The target was a bacterial 7,8-dihydroneopterin aldolase, with this sequence: MDRIHVTGMRFYGYHGVFAEETKLGQRFNVDLSIGLALAEAGRTDDLTKSVNYAELYEATKRVVEGEPLQLVEALADRIAKAVFALDERIQEASIKVIKPDPPIAGHYEHVAVEINRLRGDYA

The starting design was a minibinder of 93 residues: GIKKLRKLFKEFLDAFDKIRKVVKKNDSKKQEKALKKLVKRRDELEDYFDDAIDKDDEELNDDEKENLKAFVQMIVRNNEDFVDEFEKRLEKQ

Here is the predicted structure of the unmutated complex.
């Protein structure tokens, strides 16, 4: 299935299970990939046959900068729901939520959760 | 209080995020500037815990202050090896 990607979105949020995370906040990076048919948009050069990157970004931003959640799994799930609500033609969504500065002692680039959802998961 | 600590912590994380971006650009002047800013933000954050937290804090008890300090120190320490290695590379140039 054809896909649109919005990669490396950078936000600041207060999600987490530790009181310190909720008090201080941290960076959350998001990679988003949606599956939909793009052949008609490509043939016709018609934006109404595709999904606007700006709408994908803004839907993600509203969730990440919205109400604090405990789990990044829940954060990813909320993003998926918001994305599917943008356009009925979106059939698949893959969301990766990345914490570059997690509260885990050690040396690593980041930790992350990736979920994969079908439209029917939210029917 | 907690608002000041939030601001300082966010500024520190923003400075570190900037280093992650400039390490790939092979521009030693931008890299050095970003490193100096990170060190400044780290020092400001540590100075807050040493000097200001008790004056600004009507909302946090002693245990909460210690937990926040330990949490921040852990985040600073997680990036310490990267920063040290980066400093050594710049000094060789």
């Amino acid at each position: 299935m054809d896909r649109i990607h919005v990669t490396g979105m950078r936000f600041y949020g207060y999600h987490g299970v530790f009181a310190e995370e909720t008090k201080l906040g941290q960076r959350f990076n998001v990679d988003l990939s949606i599956g939909l048919a793009l052949a008609e948009a490509g043939r016709t050069d018609d934006l109404t046959k595709s999904v606007n990157y700006a709408e994908l970004y803004e839907a993600t931003k509203r969730v990440v900068e919205g109400e604090p959640l405990q789990l990044v799994e829940a954060l990813a799930d909320r993003i998926a729901k918001a994305v599917f609500a943008l356009d009925e033609r979106i059939q698949e969504a893959s969301i990766k939520v990345i914490k570059p500065d997690p509260p885990i002692a050690g040396h690593y680039e980041h930790v992350a959760v990736e979920i994969n959802r079908l439209r029917g998961d939210y029917a | 209080g907690i608002k000041k600590l939030r601001k300082l912590f966010k500024e520190f994380l923003d400075a570190f995020d900037k280093i992650r971006k400039v390490v790939k650009k092979n521009d030693s002047k931008k890299q050095e500037k970003a490193l100096k800013k990170l060190v400044k933000r780290r020092d400001e954050l540590e100075d807050y815990f040493d000097d200001a937290i008790d004056k600004d804090d009507e909302e946090l008890n002693d245990d909460e202050k210690e937990n926040l300090k330990a949490f921040v120190q852990m985040i600073v320490r997680n990036n310490e090896d990267f920063v040290d290695e980066f400093e050594k590379r710049l000094e060789k140039q």

The site combined two stretches of the target. One ran from R10 to R27, with a short helix carrying E20 to L24; the other was a loop from P100 to Y108. The binder's helix 1 lay mainly along the first, while its helix 3 reached from the target's L24 across to the loop. All the structures and binding changes here were computed, and none was measured.

We began with L13T, F71R and N78D. Relative to the starting design, our baseline, these mutations made the predicted interaction far weaker. The mutant had no reliable pose, so we could only see what it gave up. The binder's L13 had touched target Y12, Q26 and D101, F71 had covered target L24 and P103, and N78 had hydrogen-bonded to the loop. Making all three more polar at once may have been too much.

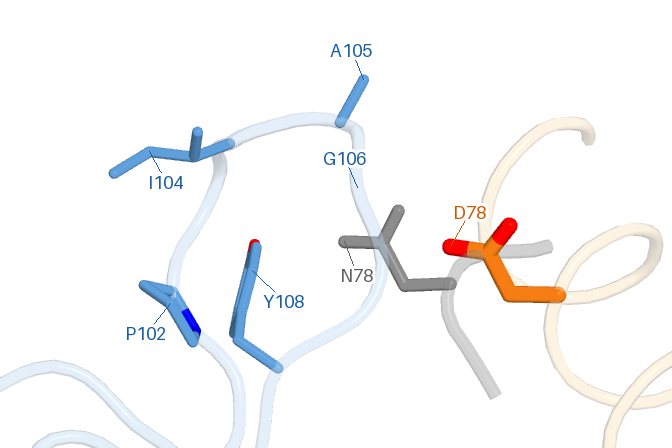
N78D, with the mutant laid onto the earlier design's pose, near target I104, G106 and Y108; the old side chain is gray, the new one orange and the target blue. Throughout, dashed lines are the polar contacts of just the one model drawn; the description keeps to bonds found in a majority of the models.

With L68F and F71H, the binder was predicted to bind much as before. In helix 3, the larger F68 added a contact with target A19, while the smaller H71 kept target E20 and P103 but let go of E21 and L24. A gain may have offset a loss, and the baseline stood.

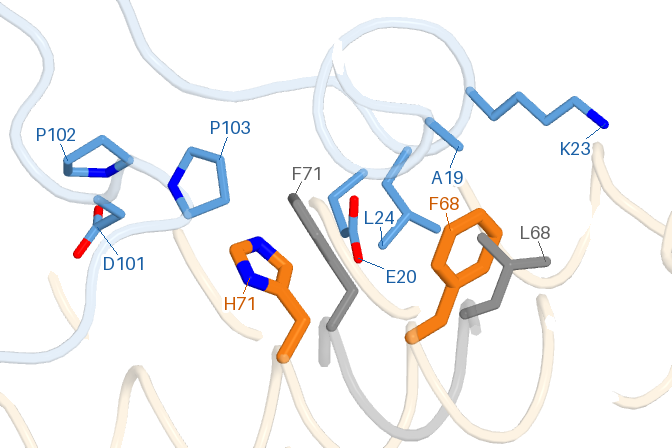
F71H and L68F, with target A19, E20, L24 and P103.

Against the baseline, K10R with F71Y won on predicted binding. The contacts did not explain why. The binder's new arginine still lay against target Y12, near the like charge of R27, and its tyrosine met the same target E20, E21, L24 and P103. Arginine offers a flatter face to a ring, and tyrosine adds a polar tip, so either could have helped. Both went into the new baseline.

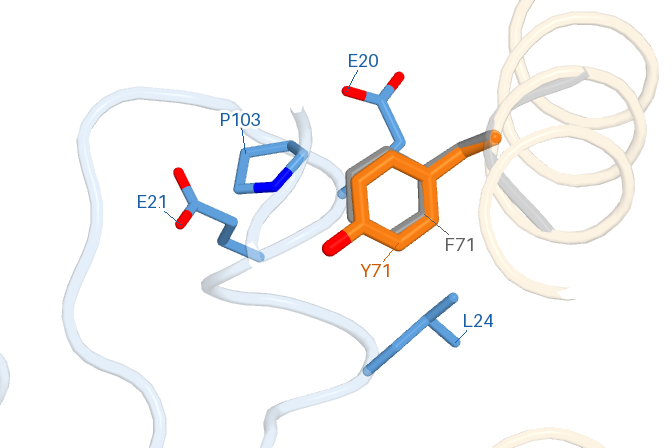
F71Y, with target E20, E21, L24 and P103.

The mutant with D17I and D81N behaved as a poorer binder in the prediction. In helix 1, I17 kept contact with target R27 and reached P100, but it removed a negative charge beside that arginine. In helix 3, N81 only grazed target H107, where the aspartate had rested. Either loss could have mattered.

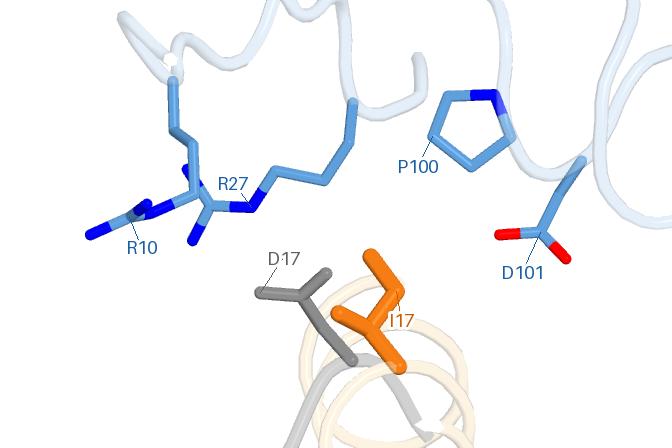
D17I, with target R10, R27, P100 and D101.

After D17E, V72I and F82W, the binder was expected to bind more loosely. Locally, things looked attractive: E17 formed salt bridges with target R10 and R27, and I72 settled against target L24, while position 82 stayed off the interface. But the binder's R20 and I75 both lost target D101, which may have outweighed the new contacts.

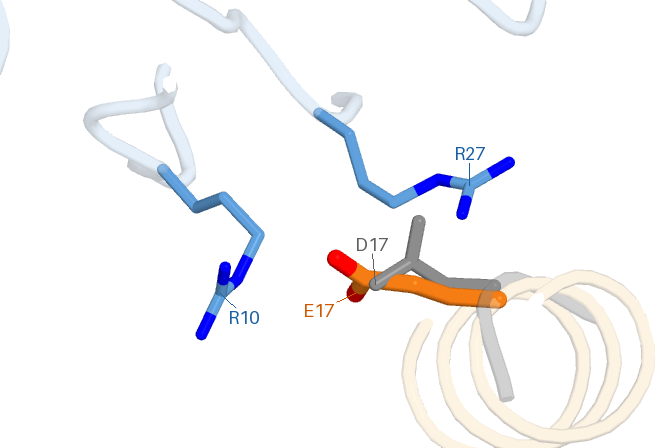
D17E, with target R10 and R27.

Carrying R10L and N79Q, the binder was predicted to attach far less firmly. Leucine removed the repulsion with target R27 and still touched Y12, yet the neighbouring binder residue L13 lost target Y12 and Q26. In helix 3, Q79 gave up the asparagine's faint contact with target D101. Relieving a like-charge pair was evidently no guarantee of improvement.

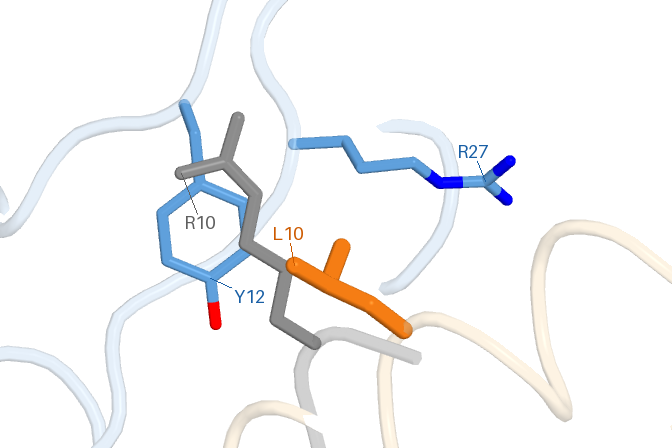
R10L, with target Y12 and R27.

Relative to the baseline, I2Y, R10L and F16V together weakened the computed interaction. The binder's Y2 touched target K23 as isoleucine had, and V16 lost a marginal contact with target D101. Once again L13 came away from target Y12 and Q26. Seeing that in both R10L mutants suggested that the arginine helped seat helix 1.

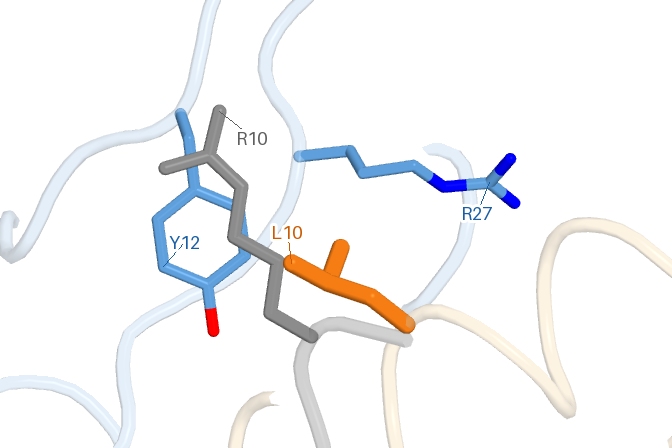
R10L, with target Y12 and R27.

With K21W and N78F, the binder was predicted to bind less avidly. Tryptophan removed a positive charge near target R10 but hardly reached that residue. The binder's N78 had hydrogen-bonded to the backbone of target I104 and G106, and to Y108. Phenylalanine could lean against G106 and Y108 but could not replace those bonds, a plausible cost.

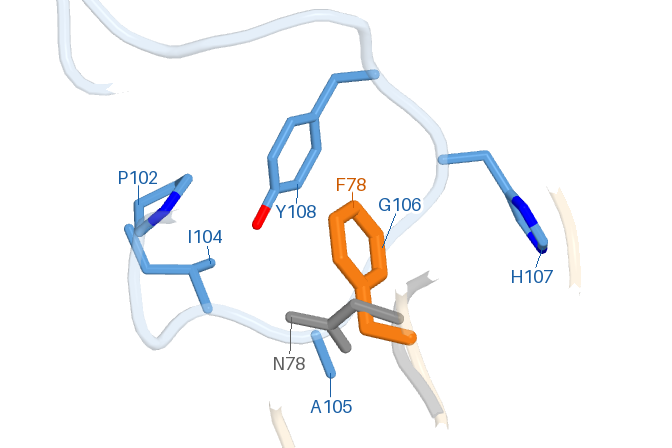
N78F, with target I104, G106 and Y108.

Against the baseline, F16I, K21E and F82W came out ahead on predicted binding. The binder's E21 only brushed target R10, but it replaced a repelling charge with a complementary one. I16 remained at the fringe of target D101, and W82 made no lasting contact. Elsewhere, the binder's D17 gained a salt bridge to target R27, though it also neared the like charge of D101, and N79 gained a hydrogen bond to target D101. The charge reversal was an appealing explanation, but nothing isolated it. All three mutations joined the baseline.

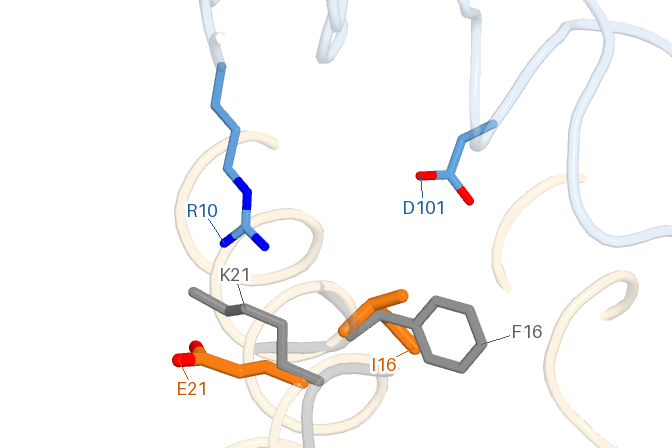
K21E and F16I, with target R10 and D101.

The mutant with V39A, Y71H and D81S behaved as a compromised binder in the modelling. Position 39, in helix 2, was away from the target, and S81 made a hydrogen bond to target H107. However, H71 lost target E21 and L24, and the binder's L13 slid from target Q26 and D101 toward R27. The smaller ring may have left the patch underfilled.

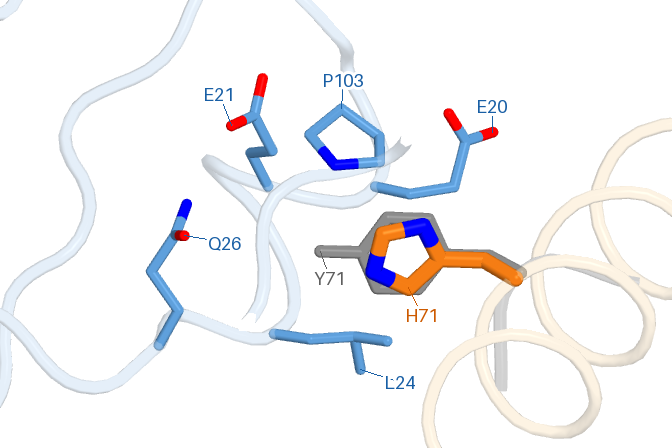
Y71H, with target E20, E21, L24 and P103.

After Y71H and I75L, the predicted binding was far looser. Histidine again gave up target E21 and L24, while L75 touched target D101 as isoleucine had. Over in helix 1, the binder's R6 lost its side-on contacts with target K23 and L24. Thinner cover of L24 from both helices could account for some of the drop.

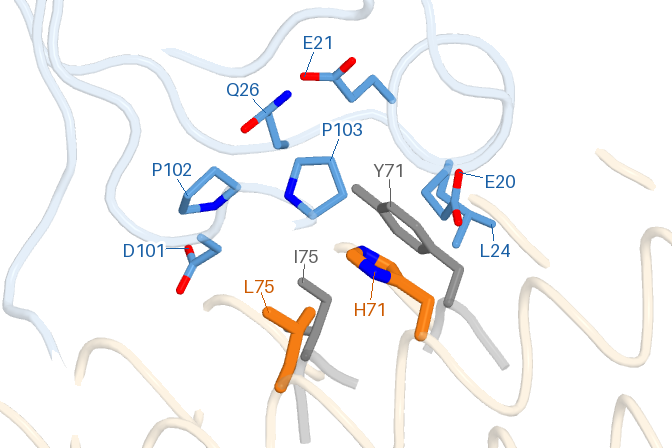
Y71H and I75L, with target E21, L24, D101 and P103.

Carrying R10Y and N78Q, the binder was expected to hold on much less firmly. Y10 still met target Y12, but the binder's D14 lost its salt bridge to target R27. The longer Q78 kept hydrogen bonds to target I104 and Y108, while trading the backbone of G106 for that of P102. The same amide on a longer arm may have suited this loop less well.

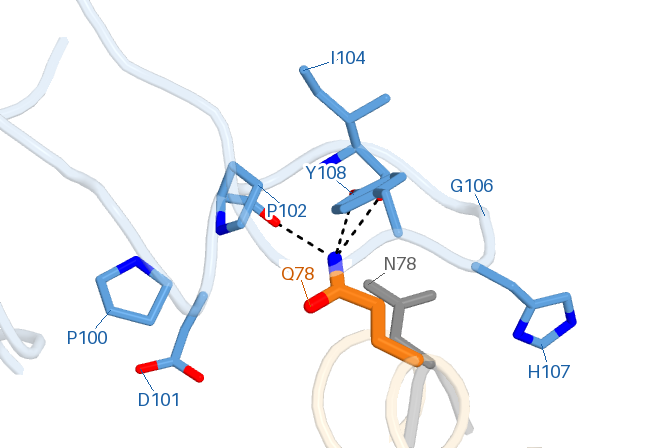
N78Q, with target P102, I104, G106 and Y108.

Relative to the baseline, R10E with L68I made the modelled interaction weaker. Glutamate might have attracted target R27, but no salt bridge appeared, and the binder's L13 lost target Y12. In helix 3, I68 kept target L24 but no longer reached E20, perhaps because isoleucine branches closer to the backbone.

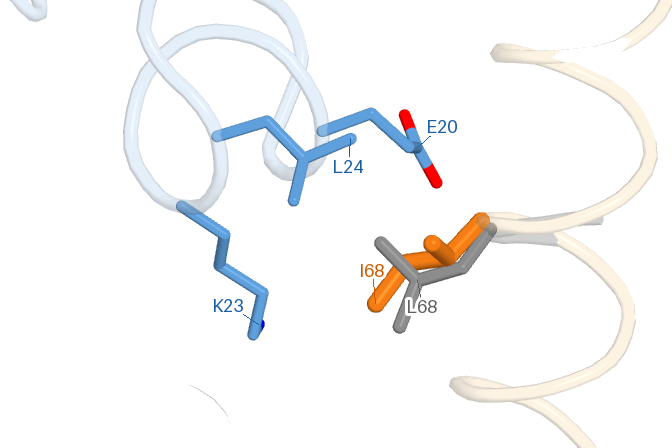
L68I, with target E20, K23 and L24.

With F9Y and M74Q, the binder was predicted to bind about as well as before. Y9 kept the ring against target L24. Q74 retained target A105 but lost P103 and I104, while the binder's R20 gained a hydrogen bond to the backbone of target P100. These positions seemed to have some latitude, and the baseline was kept.

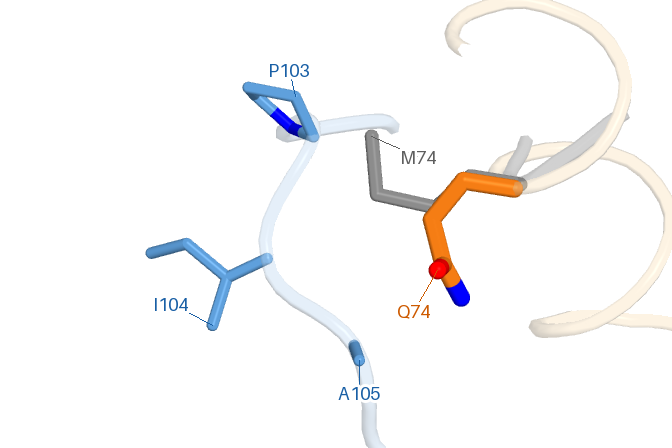
M74Q, with target P103, I104 and A105.

Against the baseline, D14E, E21D and N78K lost on predicted binding. The binder's D21 formed a salt bridge with target R10, but E14 dropped the one to target R27. K78 turned toward target D101 and the backbone of P100, abandoning the hydrogen bonds to I104, G106 and Y108. The new charge pairs apparently did not repay what was lost.

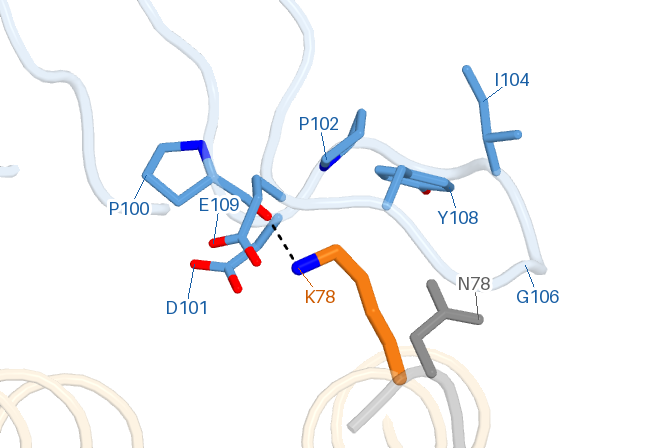
N78K, with target P100, D101, I104, G106 and Y108.

The mutant with D17Y and Y71H behaved as a weaker binder in the prediction. Y17 hydrogen-bonded to target R10 and lay against R27, but gave up the salt bridge. H71 once more lost target E21 and L24, and the binder's N79 lost its hydrogen bond to target D101. Either mutation could have been responsible.

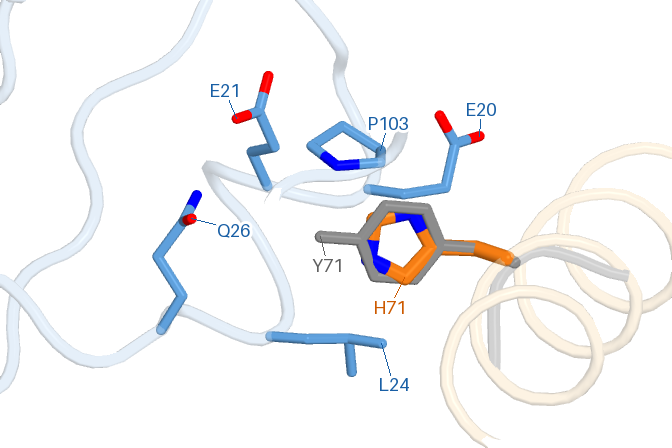
Y71H, with target E20, E21, L24 and P103.

The best design overall therefore carried K10R, F16I, K21E, F71Y and F82W. It had a confidently modelled interface and was predicted to bind far better than the start: GIKKLRKLFREFLDAIDKIREVVKKNDSKKQEKALKKLVKRRDELEDYFDDAIDKDDEELNDDEKENLKAYVQMIVRNNEDWVDEFEKRLEKQ

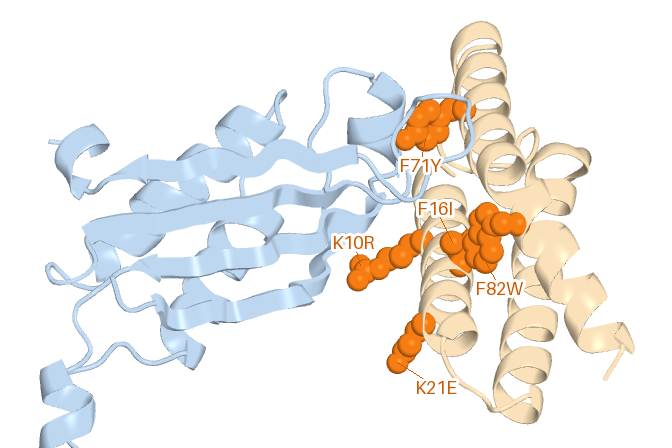
The final complex, with the target pale blue, the binder pale orange and the side chains that differ from the start as orange spheres.

So what did this target want? Since mutations always came in groups, each preference is an inference. The predictions favored hydrophobic cover for target L24, from the binder's L5, F9 and L68, with a large aromatic at 71 spanning across to target P103. Tyrosine served there, whereas histidine at best tied. In helix 1, they favored arginine at 10 and leucine at 13 against target Y12, aspartates at 14 and 17 facing target R27, and possibly an acid at 21 near target R10. Salt bridges from the binder's R20 to target D101, and from its E64 to target K23, supported these contacts.

Along the target loop, the predictions favored the binder's N78 for its backbone hydrogen bonds, flanked by M74, I75, N79 and D81. Every mutant that replaced N78, D17 or R10 fared worse, so those were the changes to avoid, along with shrinking the ring at 71 or chasing a new salt bridge at the expense of established contacts.